The starting design is a 64-residue minibinder whose two helices lie against a largely helical, hydrophobic surface of its target, a cyclic nucleotide-binding domain-containing protein from Alphaproteobacteria.

Target sequence: MSAAFERRTFAPGELIFKEGDPGDSLYVVESGRVRIWRGDVEHPTVIGRVETSGIFGEMAIFDRKPRMAHASAEMESVLMRMPASVLREGLYGADPLLRQLVQLLIDNIRTMARRLDELEAKLGGE

Starting design: SNKEKMKKARKLAKKVKASKKKLLKIIIAFVVNPDITLEEKISFLMDIRKEVKEQMKELKELEQ

Computed backbone of the complex, before any changes:
């Protein structure tokens, strides 16, 4: 693993980032499990979980987009953190075509995921 | 039937999640491996684009 990552350890329950925080980094889960959620601590709405080898915080690929949810460790977790500046410089450099293609693909995938969630809700009788 | 559509939707959701993970891994590889050429980067991304196009088509069929 390259010098582009810094290792960070989080205790059970520890917050990794809050909704609204600047999207300043992307994370890879080396070990443990991360909960992605919205709402308050007493009434959380769990959006998803990220396990070993999983990646989250991909909004760091876009220019300073705010975090769309909270992320916290469900158990002791070791994460590899890549700063957004390193990510964007290494990915895009000066090539606008590459940037456009990556942005398009991420947008398409996120749109499909949202529409599938909606379809499953309709089919499940909600 | 709705049960068949639900099965297909869940299977497609797994494919979409896998494609997301694959795309993010490729992006990280581009950052940590400076020797990857622009042509190679585009080729890897076009493979993902092909997957995404097929998945979007499948999704549209399920939504009808």
């Amino acid at each position: 693993m390259s010098a582009a990552f810094e290792r960070r350890t989080f205790a059970p329950g520890e917050l990794i980032f809050k909704e609204g925080d600047p999207g300043d980094s992307l994370y890879v889960v080396e070990s443990g499990r991360v909960r992605i959620w919205r709402g308050d601590v007493e009434h959380p709405t769990v959006i998803g979980r990220v396990e070993t080898s999983g990646i989250f915080g991909e909004m760091a690929i876009f220019d300073r987009k705010p975090r769309m949810a909270h992320a916290s460790a469900e158990m002791e977790s070791v994460l590899m953190r890549m700063p957004a500046s390193v990510l964007r410089e290494g990915l895009y450099g000066a090539d606008p075509l590459l940037r456009q293609l990556v942005q398009l693909l991420i947008d398409n995938i996120r749109t499909m995921a949202r529409r599938l969630d909606e379809l499953e809700a309709k089919l499940g009788g909600e | 039937s709705n049960k068949e559509k639900m099965k297909k939707a869940r299977k497609l959701a797994k494919k979409v999640k896998a494609s997301k993970k694959k795309l993010l891994k490729i992006i990280i590889a581009f950052v940590v491996n400076p020797d990857i050429t622009l042509e190679e980067k585009i080729s890897f991304l076009m493979d993902i684009r092909k997957e995404v196009k097929e998945q979007m088509k499948e999704l549209k069929e399920l939504e009808q």

The binder's first helix runs from target Leu123 past Glu58 and Ile55 to the region around Leu91. Its second follows the target's helical surface from Leu98 to Leu116. All structures and effects on binding described here are computed predictions, not measurements. Each round alters the current lead, initially the starting design, and substitutions carry forward only if they improve on it.

Binder Arg10, in the first helix, only grazes target Glu120. What does R10K do?

Result: The score is essentially unchanged. Lys10 keeps both the positive charge and the marginal contact, which probably explains the tie.

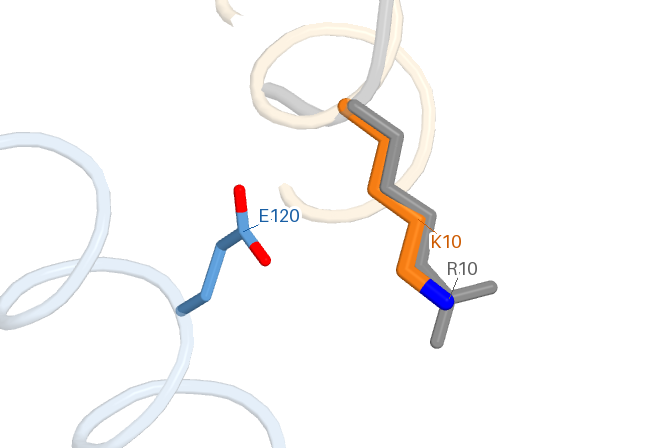
R10K beside target Glu120, with the old side chain in gray, the new one in orange and the target in blue. Throughout, dashed lines are the polar contacts of just the one model drawn; a bond that most other predictions lack is treated as absent in the text.

In the second helix, binder Leu38 rests against target Asp95 and Leu98, and binder Ile48 against target Leu105. How do L38F and I48T fare together?

Result: The pair performs on a par with the current lead. Phe38 and Thr48 keep the same partners, suggesting tolerant positions, although opposing effects could be cancelling.

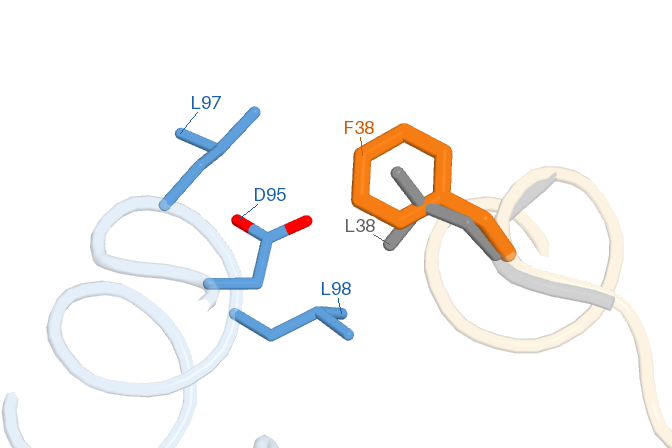
L38F with target Asp95, Leu97 and Leu98.

Binder Met56, in the second helix, lies against target Met112. What follows when M56E puts a negative charge there?

Result: The modelled interface holds steady. Glu56 still meets Met112 and adds a salt bridge to target Arg115, while binder Val52 loses target Asn108. The cost of taking water away from the charges may offset their attraction.

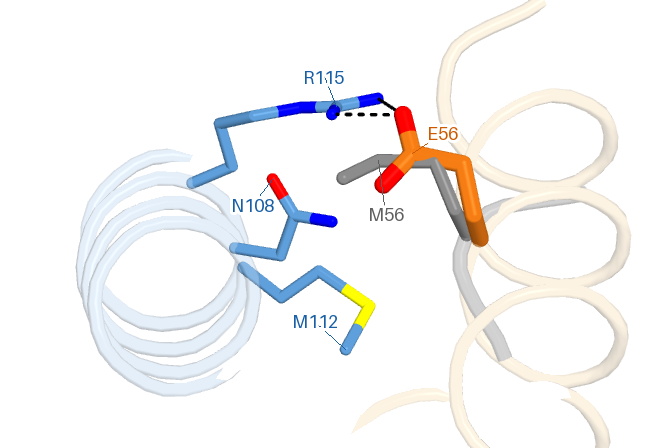
M56E with target Asn108, Met112 and Arg115.

Binder Lys5, early in the first helix, touches target Leu123. How does K5F compare?

Result: It is level by the score. The new ring meets Leu123 while binder Asn2 loses its own contact with that residue, so there may be little net gain in packing.

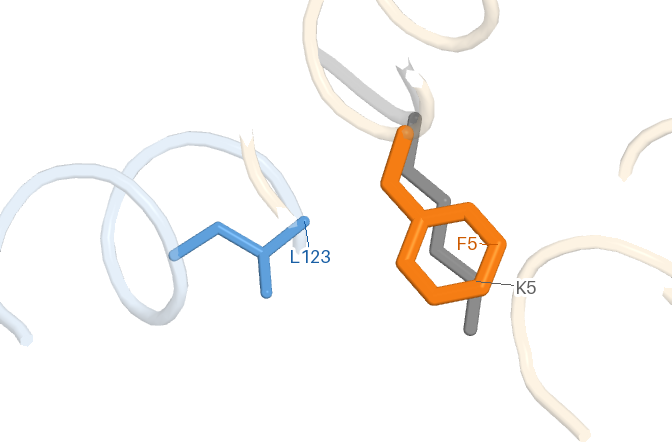
K5F beside target Leu123.

Binder Val52, midway along the second helix, contacts target Asn108, Ile109 and Met112. What is the effect of V52Y?

Result: The variant ties in silico. Tyr52 keeps Asn108 and Met112 but loses Ile109, while binder Val16 and Ile27 pick up target Ala113 and Ile106, respectively. The interface appears to absorb the ring by redistributing contacts.

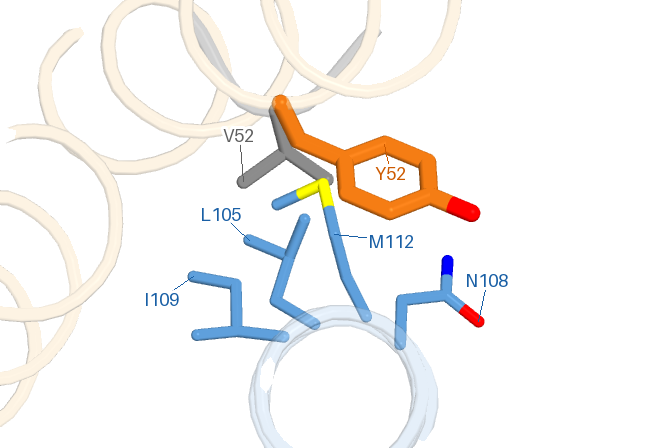
V52Y among target Leu105, Asn108, Ile109 and Met112.

What if V52A instead shortens the side chain facing target Asn108, Ile109 and Met112?

Result: Again the score hardly moves. Ala52 only brushes Met112. Since larger and smaller residues both serve, this position probably contributes little.

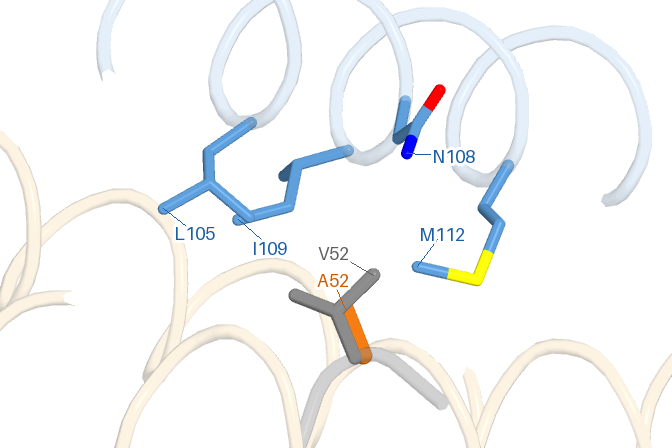
V52A among target Leu105, Asn108, Ile109 and Met112.

Binder Met6, in the first helix, spans target Glu120 and Leu123. How does the design respond to M6A?

Result: The modelled interface neither improves nor deteriorates. Ala6 retains Leu123, and binder Arg10 now settles against Glu120, perhaps covering for the missing methionine.

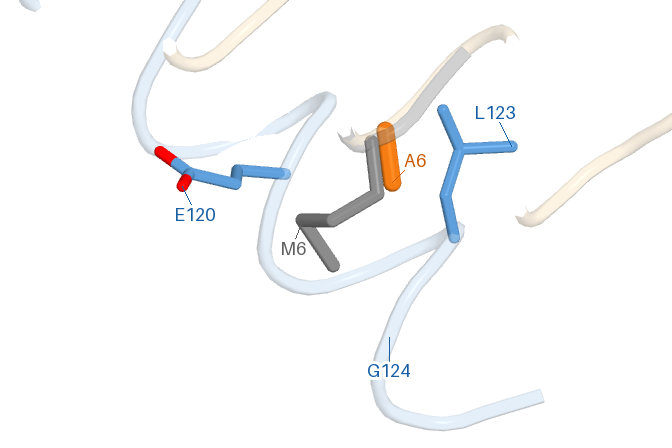
M6A with target Glu120, Leu123 and Gly124.

Binder Leu59, late in the second helix, nestles among target Met112, Arg115 and Leu116. What happens with L59W?

Result: The variant underperforms in silico by a wide margin. Trp59 keeps Arg115 and Leu116 but loses Met112. Elsewhere, binder Ile28 leaves target Ile55 and binder Val52 leaves target Asn108, while binder Leu24 and Met46 gain target Phe62 and Leu101, respectively. Such distant changes suggest that the bulky ring shifts the whole binder.

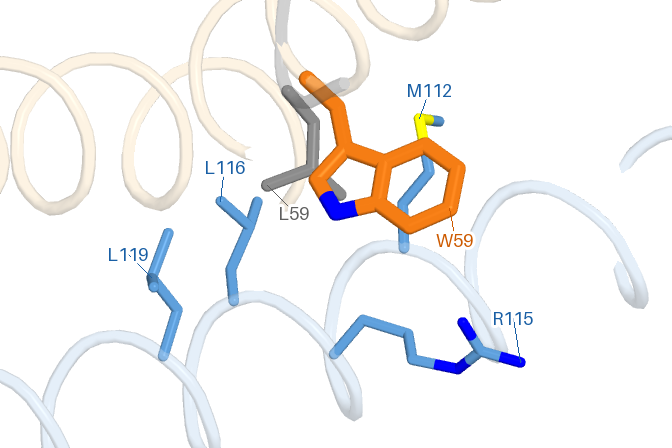
L59W with target Met112, Arg115, Leu116 and Leu119.

Binder Leu62, near the end of the second helix, makes only glancing contact with target Leu119. Where does L62K rank?

Result: It is far inferior by the score, and the binder can no longer be placed reliably on the target. So light a contact does not explain the loss. Possibly the leucine helps hold the binder's helices together, a job that a charged lysine would do poorly.

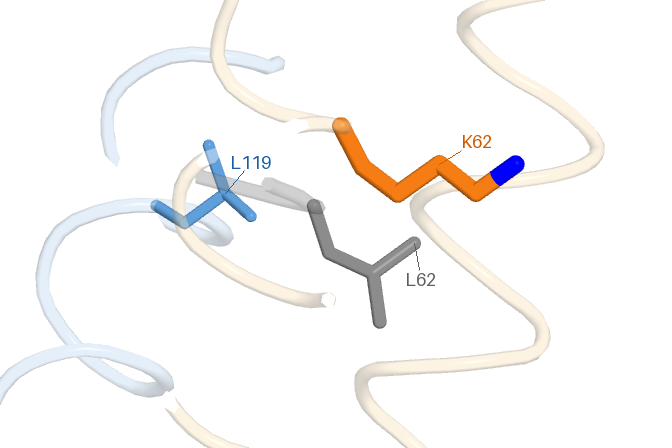
L62K near target Leu119.

Binder Leu45, in the second helix, sits among target Leu98, Leu101, Val102 and Leu105. What does L45K bring?

Result: The modelled interface deteriorates. Lys45 retains only Leu98 and Leu101. Binder Phe30 and Val52 gain contacts, but binder Leu24 loses target Ile55, and binder Ile27 and Val31 lose target Leu91. This hydrophobic patch probably cannot accommodate a charge without disturbing the packing around it.

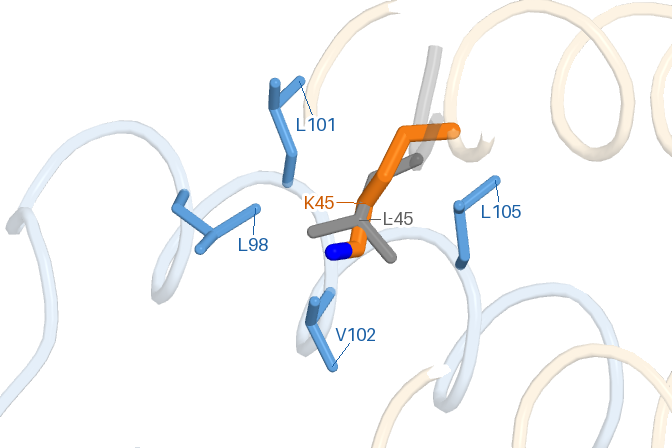
L45K among target Leu98, Leu101, Val102 and Leu105.

Binder Ile28, in the first helix, meets target Phe5 in a loop and target Leu26 and Ile55 in strands. How does I28V fare?

Result: It outperforms the starting design in silico and becomes the current lead. Val28 touches only Ile55, while binder Lys41 gains a hydrogen bond to the backbone of target Leu91. A slightly smaller hydrophobic side chain may let the binder seat more comfortably, even though that residue itself touches less.

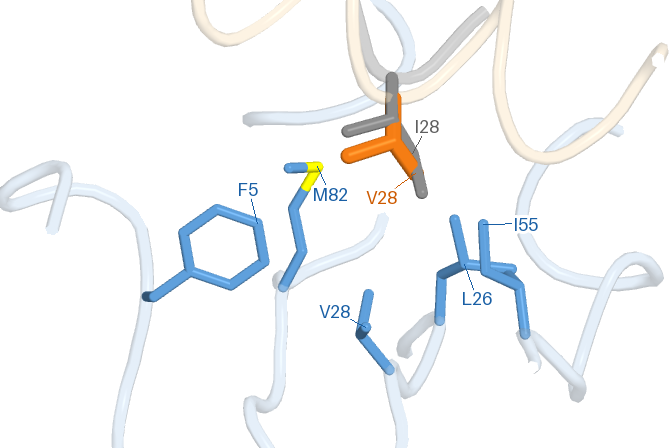
Binder I28V with the target's Phe5, Leu26, Ile55 and Met82.

Binder Ile27, in the first helix, contacts target Leu91 and Val102, while binder Lys60, in the second, skims target Arg115. What comes of combining I27S and K60Y?

Result: The combination is inferior by the score. Ser27 keeps Leu91 but loses Val102, and Tyr60 stays marginal. The hydrogen bond from binder Lys41 disappears, although some packing is gained elsewhere. A small polar serine in a hydrophobic site is the likelier cause, but neither substitution is tested alone.

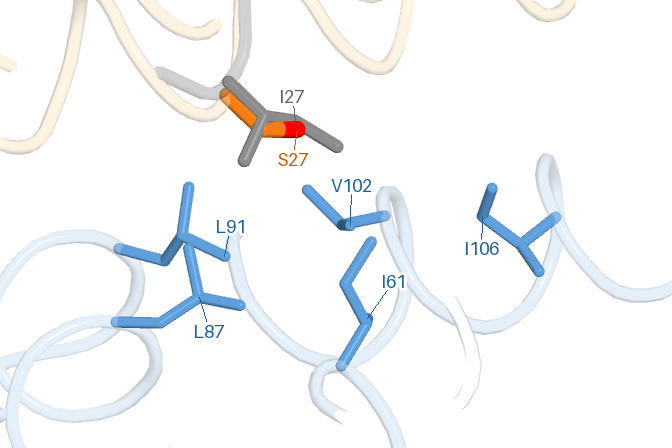
I27S with target Ile61, Leu87, Leu91, Val102 and Ile106.

In the current lead, Leu24 of the binder's first helix leans on target Ile55. What does L24A do?

Result: This variant underperforms in silico. Ala24 touches target Glu58 instead. Binder Lys20 and Lys21 find new contacts, but Lys20 loses its salt bridge to Glu58, and binder Val31 loses target Met82 and Gly90. The leucine's bulk likely helps set how this helix lies.

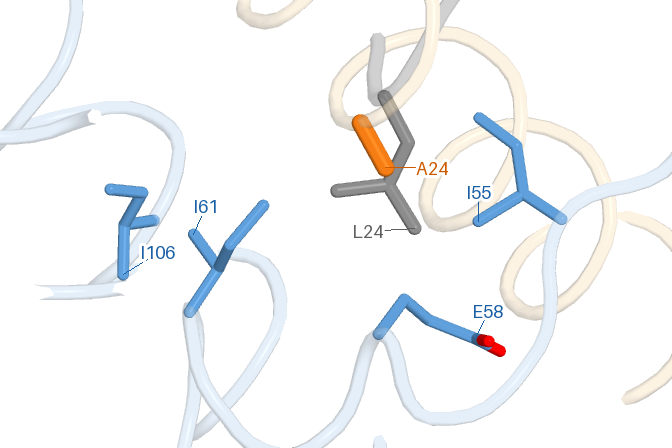
L24A with target Ile55, Glu58, Ile61 and Ile106.

Binder Lys20, in the first helix, forms a salt bridge with target Glu58, touches target Ile109 and lies near the positive charge of target Arg110. How does K20Y compare?

Result: The modelled interface improves, and K20Y joins I28V in the current lead. Tyr20 hydrogen-bonds to Glu58 and lies against target Glu58, Met59 and Ile109. Binder Lys25 gains a hydrogen bond to target Ser53, while a few contacts lapse, including the hydrogen bond from binder Lys41. Tyrosine plausibly removes the repulsion from Arg110 while supplying a broad ring and a polar link to Glu58.

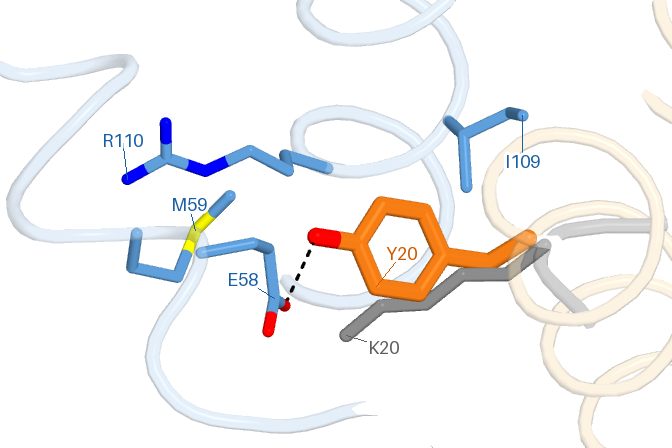
K20Y with target Glu58, Met59, Ile109 and Arg110.

Binder Lys21, in the first helix, now has no consistent target partner, and binder Met56 rests on target Met112. What is the effect of K21Q with M56Q?

Result: The pair is superior by the score, and both substitutions carry forward. Gln21 touches target Gly54 and hydrogen-bonds to the backbone of target Ile55, while Gln56 keeps Met112. Binder Val16 gains target Ala113, and binder Val28 loses Ile55. The backbone bond is a plausible explanation, since an amide pairs well with exposed groups on a strand, but the two effects cannot be separated.

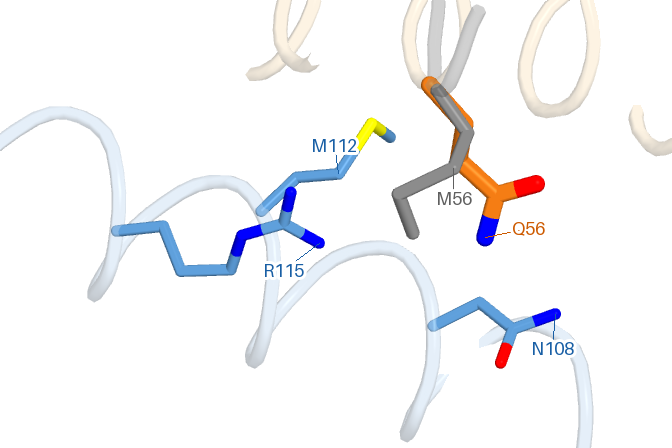
M56Q with target Asn108, Met112 and Arg115.

Binder Val52 now contacts target Ile109 and Met112. How does V52A fare in this setting?

Result: It roughly matches the current lead in silico and is not kept. Ala52 scarcely reaches either partner, and binder Tyr20 gains contact with target Arg110. As before, the valine's packing seems dispensable.

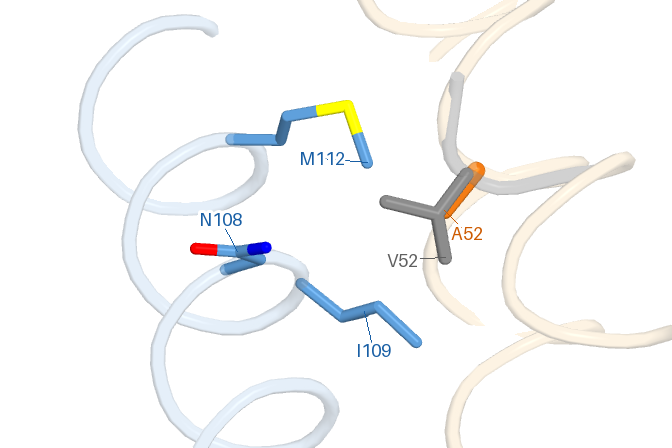
V52A with target Asn108, Ile109 and Met112.

The best design overall carries K20Y, K21Q, I28V and M56Q. It is far superior to the start by the score, and its interface is predicted with confidence.

Final design: SNKEKMKKARKLAKKVKASYQKLLKIIVAFVVNPDITLEEKISFLMDIRKEVKEQQKELKELEQ

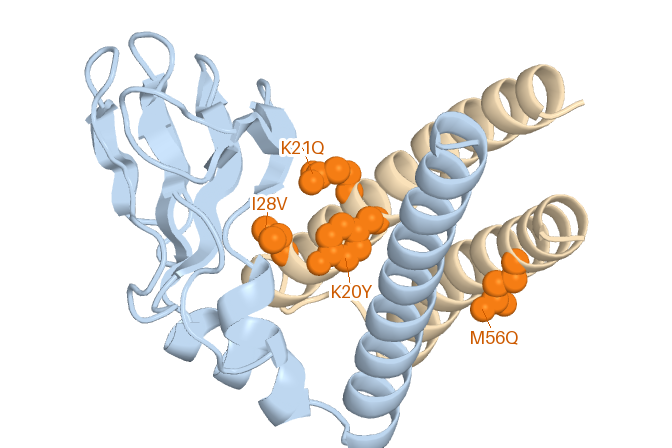
The final complex, with the target in pale blue, the binder in pale orange and the side chains that differ from the start as orange spheres.

Against this target, the predictions favor a binder face built from aliphatic side chains of fitting size. Binder Leu45 covers the target patch from Leu98 to Leu105, binder Leu24 meets target Ile55, and binder Leu59 fits beside target Met112 and Leu116. Valine is preferred to isoleucine at binder position 28. Binder Leu62 is worth keeping despite its slight contact, as is Ile27 on less direct evidence.

Near target Glu58 and the neighbouring strand, the predictions favor neutral side chains that can form hydrogen bonds: tyrosine at binder position 20 and glutamine at 21, the latter tested only alongside Gln56. Binder positions 5, 6, 10 and 52 tolerate the substitutions tried, as do 38 and 48 when changed together, and a salt bridge from 56 brings no predicted gain. The binder changes to avoid are lysine at 45 or 62, tryptophan at 59, alanine at 24, and serine at 27 combined with tyrosine at 60.